Our target is a bacterial DUF523 domain-containing protein.

Target sequence: MTTKKIICSACLLGVPCRYDGESKPDKKVLKLLKKEILIPVCPEQLGGLRTPREPAEQKGKKVITVSGKDITKHFQKGAKEVLKVANIFGVKKAILKQRSPSCGNGQIYDGTFSKQIIKGDGITTKFLKKNGIKVLSEEDL

Starting minibinder: QTEEEIEEIKELVEKVSKEGSKRGQGRSMKSMAEIMNYFFKNGLVSASEAKDYLEFHLRKFEQ

This is the structural model for those sequences.
Amino acid sequence: MTTKKIICSACLLGVPCRYDGESKPDKKVLKLLKKEILIPVCPEQLGGLRTPREPAEQKGKKVITVSGKDITKHFQKGAKEVLKVANIFGVKKAILKQRSPSCGNGQIYDGTFSKQIIKGDGITTKFLKKNGIKVLSEEDL
Amino acid sequence: QTEEEIEEIKELVEKVSKEGSKRGQGRSMKSMAEIMNYFFKNGLVSASEAKDYLEFHLRKFEQ
């Protein structure tokens, strides 16, 4: 039986890389560590953003911080860097944090910072899908 | 994996953690690097894969 290598949002593995410096460990994702190789990535850090940092949401084709700063290019860089990590390990699948502006899979916040959810993919999720990588969220487990 | 590979990767984990600390990412980089070292030590990823991952992250700090 071949063990598969899977890209995983690092915060789901307990890595303290979220915008507020915290993690978001997920019990189902942590159970997968016992039988799968989960390669941790944080697209926002790989895109050059600090930790901690301002919260951000997608608004149209842009990624905007709560103070109005356009950080779209950081998110685009992060997506490209995640693909490079995927290529190191020959990854065909990713488990990414739901509703994240980088990682959301079918759900993102609407850019108003009011917890309103709309259909859409995170910047990294969209890029990985375009490049033939299957994306799940922790809620799909 | 050889003793040289084990020591080399341990040194990379420490270096990535140290450089990450300079940018407020020390806890996160240490955590990610230790996860990768765990996979390497258990034979789940090769020394080359582990080194590539750690050096990839390290290069982000050396710009």
């Amino acid at each position: 039986m071949t063990t598969k290598k899977i890209i995983c949002s690092a915060c789901l593995l307990g890595v303290p890389c979220r915008y507020d410096g915290e993690s978001k460990p997920d019990k189902k994702v942590l159970k997968l560590l016992k039988k799968e190789i989960l390669i941790p990535v944080c697209p926002e850090q790989l895109g050059g953003l600090r930790t901690p940092r301002e919260p951000a949401e997608q608004k149209g084709k842009k990624v905007i911080t709560v103070s109005g700063k356009d950080i779209t290019k950081h998110f685009q860089k992060g997506a490209k860097e995640v693909l490079k990590v995927a290529n190191i390990f020959g990854v065909k699948k990713a488990i990414l944090k739901q509703r994240s502006p980088s990682c959301g899979n079918g759900q993102i916040y609407d850019g108003t910072f009011s917890k309103q959810i709309i259909k859409g993919d995170g910047i990294t999720t969209k890029f990985l899908k375009k490049n033939g990588i299957k994306v799940l969220s922790e809620e799909d487990l | 994996q050889t003793e040289e590979e084990i020591e080399e990767i341990k040194e990379l984990v420490e270096k990535v953690s140290k450089e990450g600390s300079k940018r407020g990412q020390g806890r996160s980089m240490k955590s990610m690097a230790e996860i990768m070292n765990y996979f390497f030590k258990n034979g789940l990823v090769s020394a080359s894969e582990a080194k590539d991952y750690l050096e990839f992250h390290l290069r982000k700090f050396e710009q």

All structures and effects here come from a structure prediction model, and real binding may differ.

We begin with three binder edits, Gln25 to Asn, Ser31 to Ile and Ile35 to Met, which together give a predicted gain. All lie in helix 2. Gln25 rests against the target's Gln45 and hydrogen-bonds to its Leu49 backbone. The shorter Asn keeps both contacts, adds hydrogen bonds to target Gln45 and Thr51, and touches Arg50. Position 31 shifts from target Val15 to Pro16, while position 35 stays on Pro40. The new hydrogen bonds may matter, but we cannot divide the credit. This design becomes our reference.

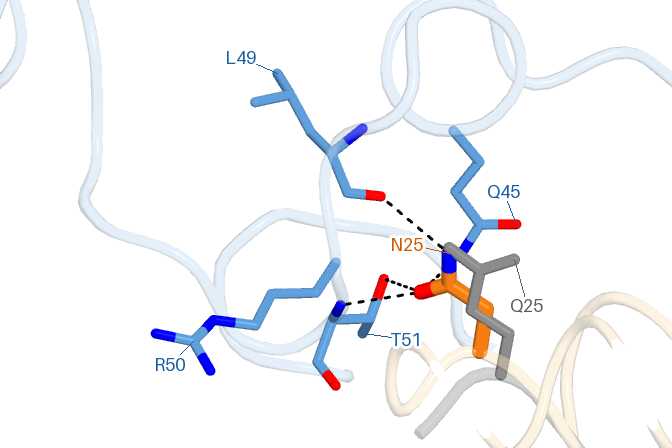
Gln25 to Asn, with the old side chain gray, the new one orange, and target Gln45, Leu49, Arg50 and Thr51 blue. Dashes in these pictures mark polar contacts in a single prediction; the text counts only contacts that most of the models share.

Next, Phe56 to Leu, in helix 3, is predicted to strengthen binding. Both side chains touch target Lys84 and Val85, but Leu trades Ile88 for Leu46. Elsewhere, binder Arg23 and Met29 pick up target Gly48 and Gln45, respectively. Perhaps the smaller hydrophobic group lets the binder settle more comfortably. We carry this edit into the reference.

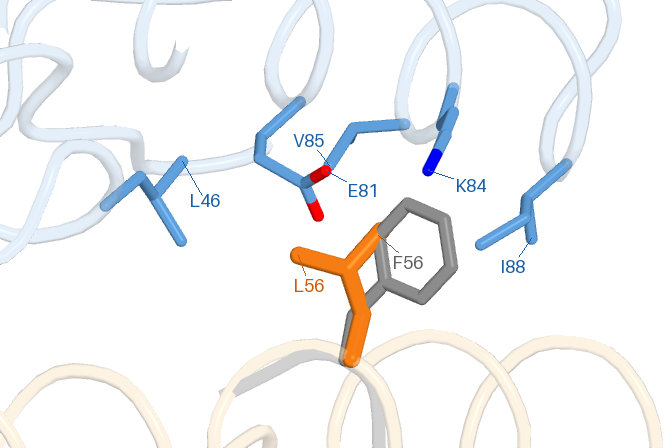
Phe56 to Leu, among target Leu46, Glu81, Lys84, Val85 and Ile88.

Combining Glu49 to Ile, Asp52 to His and Arg59 to Lys brings a large predicted loss. In helix 3, position 49 keeps target Ile88 and Phe89 but gives up its salt bridge to Lys5, and position 52 stays on Ile88. Loop position 59, previously unengaged, pairs with target Glu81 but also approaches the like charges of Lys77 and Lys84. Binder Arg23 loses contacts too. Removing acids near a lysine-rich surface may be costly, though no edit is isolated. The reference stands.

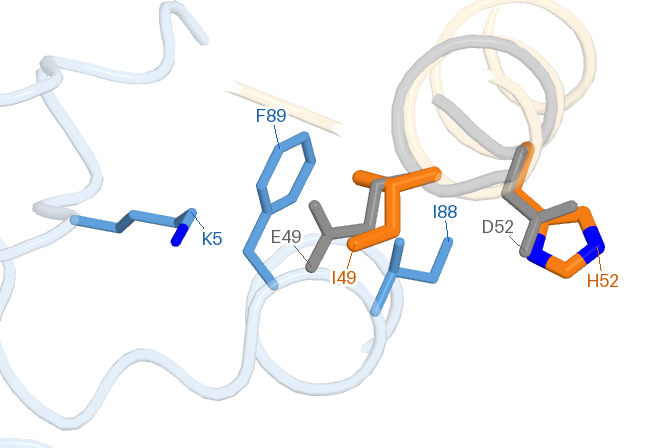
Glu49 to Ile and Asp52 to His, with target Lys5, Ile88 and Phe89.

Leu44 to Lys, in a binder loop, leaves expected affinity about the same. Either residue lies against target Ile37, so lysine's hydrocarbon stem can probably stand in for leucine. We keep Leu.

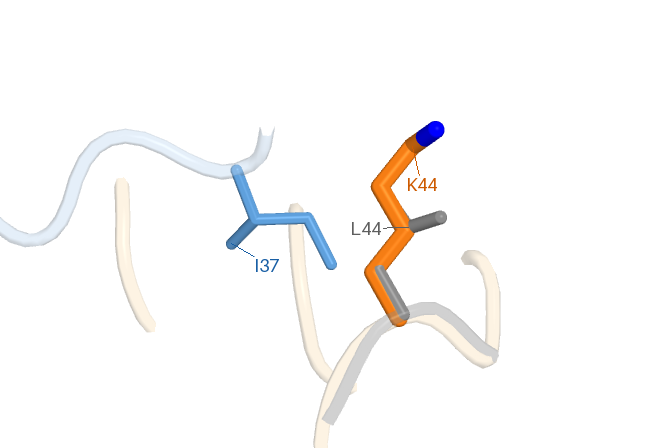
Leu44 to Lys, beside target Ile37.

With Lys60 to Val, predicted binding is essentially unchanged. This loop lysine has no lasting partner, whereas Val reaches target Leu46. The added hydrophobic contact brings no evident benefit, and we leave it behind.

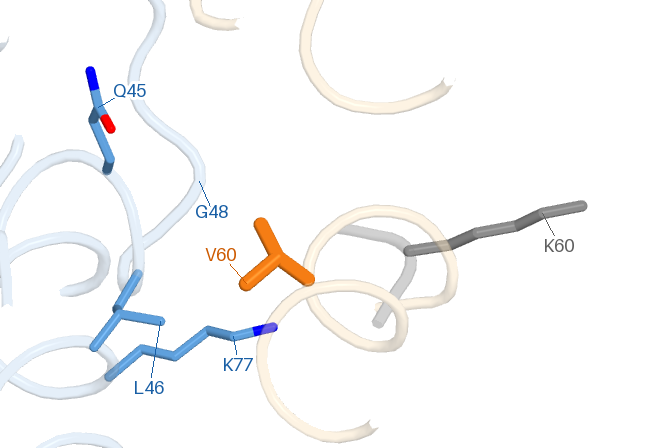
Lys60 to Val, with the old binder overlaid on the new pose, near target Gln45, Leu46, Gly48 and Lys77.

Tyr53 to Phe, in helix 3, makes little predicted difference. Removing the hydroxyl removes a hydrogen bond to the backbone of target Pro40, but the ring touches that proline and still meets Ile39, Val85 and Phe89. This suggests that the ring does most of the work. The reference retains Tyr.

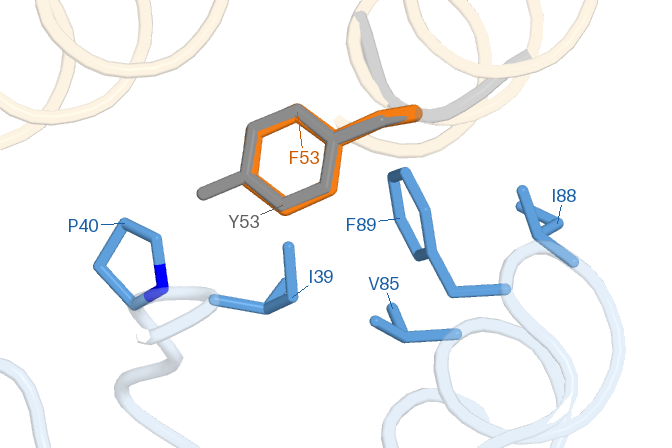
Tyr53 to Phe, against target Ile39, Pro40, Val85, Ile88 and Phe89.

A design joining Arg23 to Lys, Tyr53 to Phe and Lys60 to Val is expected to bind about as well as the reference. Lys23, in helix 1, preserves the hydrogen bonds to target Gly48 and Thr51. Phe53 lacks the bond to target Pro40 but keeps its hydrophobic neighbours, and Val60 gains target Leu46 and Glu81. None of these edits goes forward.

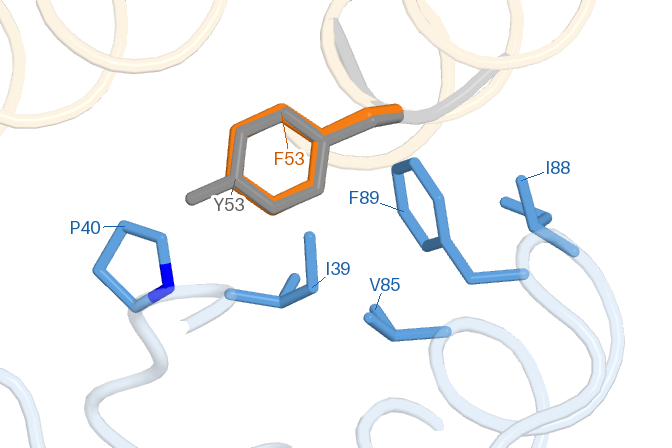
Tyr53 to Phe in the combined design, with target Ile39, Pro40, Val85 and Phe89.

On its own, Arg23 to Lys is neutral in the prediction. Lys no longer nestles against target Gly48, yet it still hydrogen-bonds to that backbone, lies along Arg50 and makes the backbone-to-backbone bond with Thr51. Arginine's guanidinium group therefore seems dispensable, although we keep it.

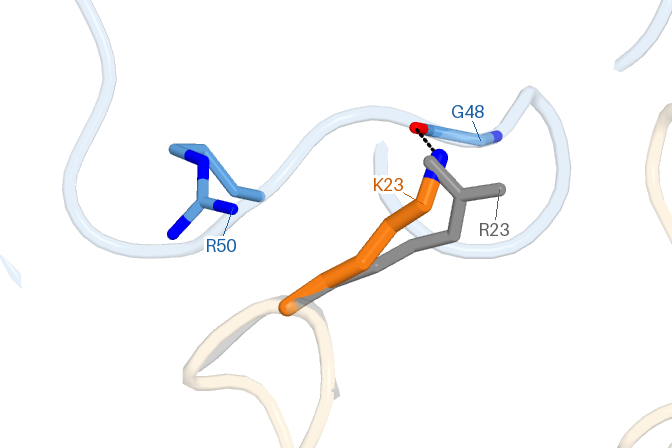
Arg23 to Lys, beside target Gly48 and Arg50.

Now take Ile31 to Tyr, Phe39 to Ala and Phe61 to Met, which are predicted to weaken binding greatly. Position 31 moves from target Pro16 to Gln45. Phe39, in helix 2, covers the target strand at Ile37, Leu38 and Ile39, and Ala lets go of it. Phe61, in the binder's tail, lies against target Gly47, Gly48, His74 and Lys77, while Met finds no stable partner. Losing both aromatic patches is a plausible cause, but Tyr31 could contribute. We discard all three.

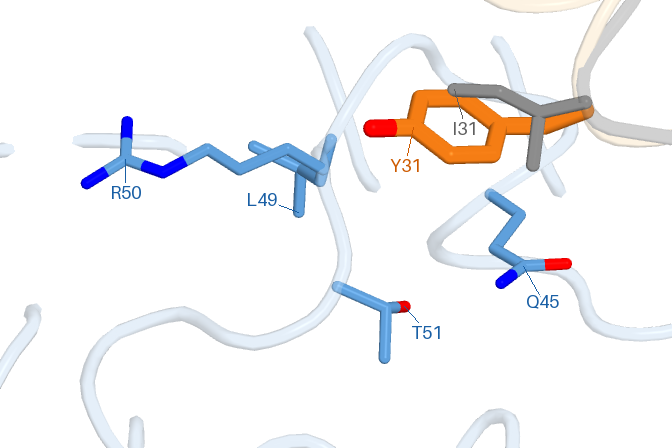
Ile31 to Tyr, with the old binder overlaid on the new pose, near target Gln45, Leu49, Arg50 and Thr51.

Tyr53 to Phe, Leu56 to Phe and Phe61 to Tyr are together expected to reduce affinity sharply. The local contacts do not explain this. Phe53 loses its hydrogen bond as before, Phe56 adds target Glu81, and Tyr61 adds hydrogen bonds to target Gly47 and His74. Farther away, however, binder Arg23 loses its packing and its bond to target Thr51. Since Phe53 alone is neutral and Leu56 has already outperformed Phe, extra bulk at 56 and possibly 61 may be shifting the binder. We stay with the reference.

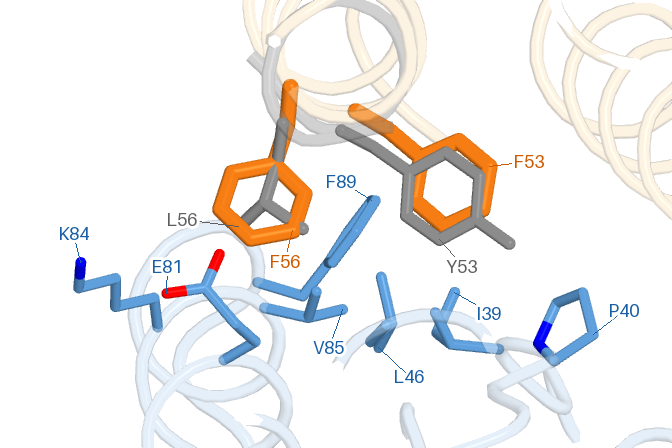
Tyr53 to Phe and Leu56 to Phe, with target Ile39, Pro40, Leu46, Glu81, Lys84, Val85 and Phe89.

At the binder's amino terminus, Gln1 to Pro has no appreciable predicted effect. Neither residue engages the target, and we keep Gln.

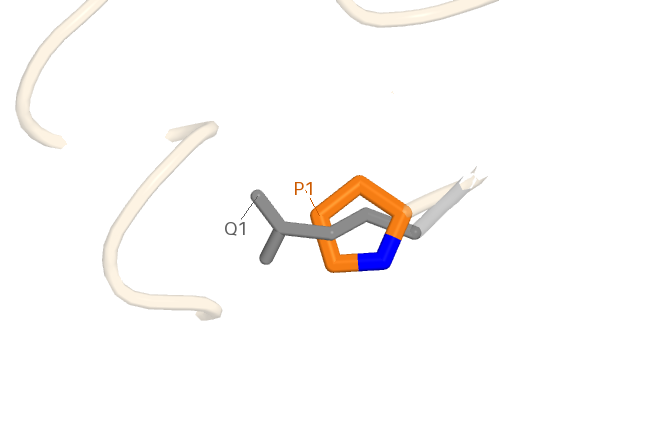
Gln1 to Pro, with no target residue close enough to show.

Gly20 to Ala, in helix 1, leaves predicted binding roughly level. Alanine generally favours helices, but neither residue holds onto the target. Binder Met29 and Leu56 slip off target Gln45 and Leu46 at no evident cost. The reference is unchanged.

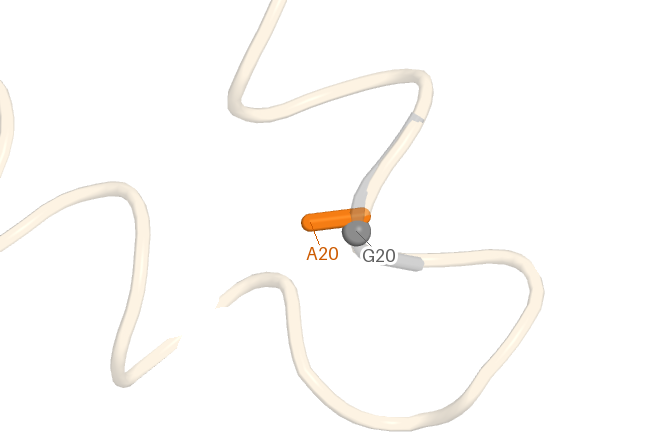
Gly20 to Ala, with no target residue near enough to draw.

For Arg23 to Glu, Glu49 to Ser and Leu56 to Ile, the prediction is again little change. Despite its reversed charge, Glu23 keeps target Arg50 and the Thr51 backbone bond, while losing Gly48. Ser49 retains only target Phe89, and Ile56 holds target Lys84 and Val85 without Leu46. So the salt bridge to target Lys5 can go, at least in this combination, and its removal may not account for the earlier loss with Ile49. We adopt none of these.

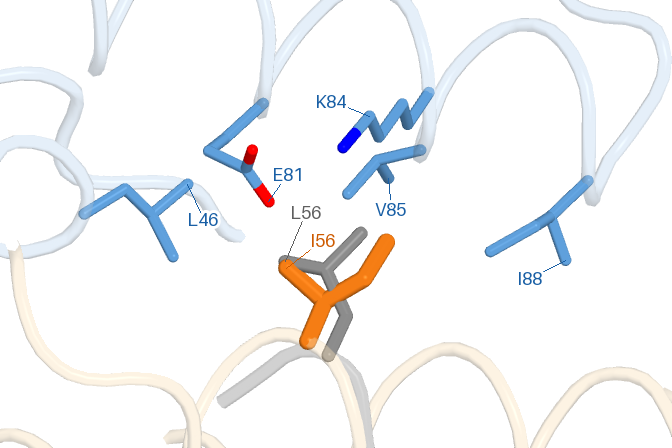
Leu56 to Ile, among target Leu46, Glu81, Lys84, Val85 and Ile88.

Gly24 to Phe, in the loop between helices 1 and 2, produces a predicted loss. Glycine only grazes target Arg50 and Thr51. The ring settles on target Leu49 and Arg50, but binder Arg23 loses its packing and its backbone bond to Thr51. This turn may need glycine's small size or flexibility, and Gly stays.

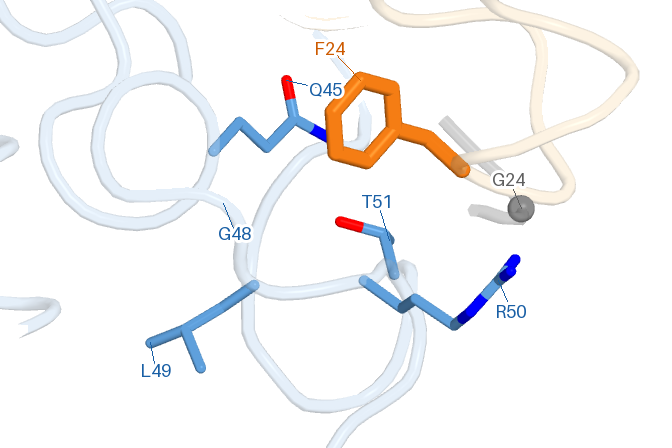
Gly24 to Phe, near target Gln45, Gly48, Leu49, Arg50 and Thr51.

Arg23 to Met, Asn25 to Asp and Ser28 to Thr are predicted to weaken binding. Met23 is left with a backbone hydrogen bond to target Arg50, and Asp25 keeps only the bond to the target's Thr51 backbone. Thr28 preserves serine's contacts with target Pro16, Cys17 and Gln45, and adds Val15. Aspartate lacks asparagine's side-chain hydrogen-bond donor, which may explain the thinner network, though the edits are not separated. The reference holds.

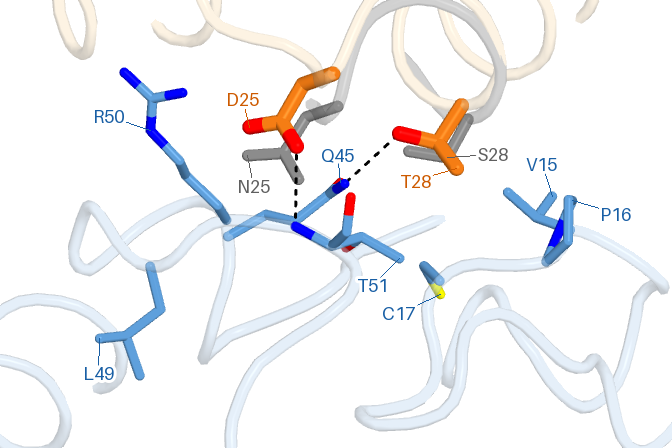
Asn25 to Asp and Ser28 to Thr, with target Val15, Pro16, Cys17, Gln45 and Thr51.

With Arg23 to Ile, Asn25 to His and Met35 to Asn, we expect reduced affinity. Ile23 retains just the backbone bond to target Thr51. His25 touches target Gln45 and bonds to the Leu49 backbone, much as the starting Gln does, and polar Asn35 leaves target Pro40. Any of these could contribute, and none is kept.

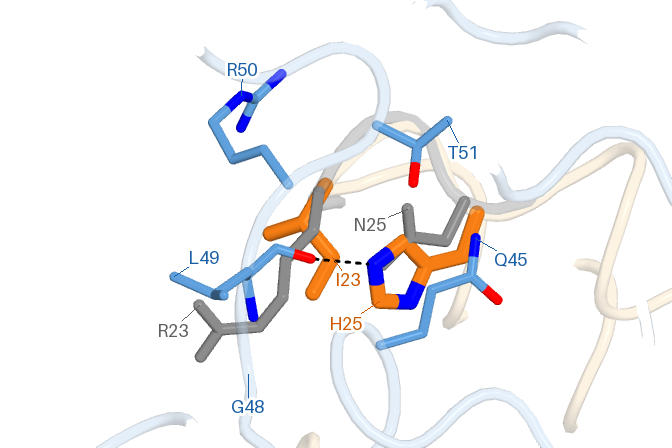
Asn25 to His and Arg23 to Ile, with target Gln45, Gly48, Leu49, Arg50 and Thr51.

The best design overall thus carries Gln25 to Asn, Ser31 to Ile, Ile35 to Met and Phe56 to Leu. It shows a predicted gain over the start, with a confidently modelled interface.

Its sequence: QTEEEIEEIKELVEKVSKEGSKRGNGRSMKIMAEMMNYFFKNGLVSASEAKDYLELHLRKFEQ

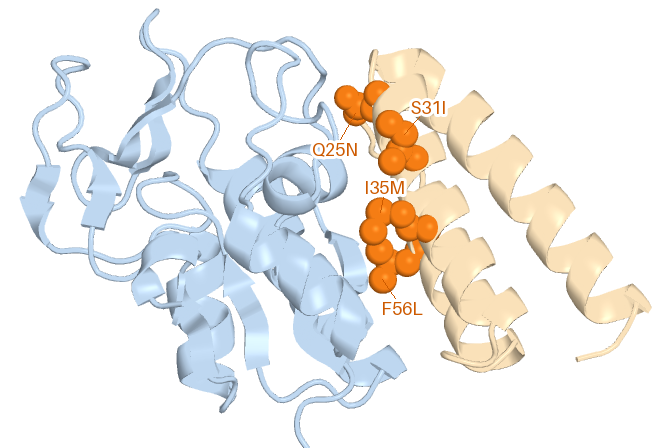
The whole final complex, with the target pale blue, the binder pale orange and the side chains that differ from the start as orange spheres.

So what does this target want? Around its Gln45 and its loop from Gly48 to Thr51, the predictions favour a close polar fit, with binder Asn25 and Ser28 supplying hydrogen bonds and Gly24 forming the turn. Binder position 23 accepts Arg, Lys or, in one combination, Glu. Each lies along target Arg50, and that packing is missing from every design with a predicted loss.

Across the target's hydrophobic surface, the favoured binder places Ile31 on Pro16, Met32 and Met35 on Pro40, and Phe39 along the strand from Ile37 to Ile39. It offers an aromatic ring at 53, a medium aliphatic residue at 56, and Phe61 beside target Gly47 and His74. The predictions argue against Phe at binder positions 24 and 56. More tentatively, since these edits come in groups, they discourage replacing Asn25, Phe39 or Phe61, or removing the acids at 49 and 52 together.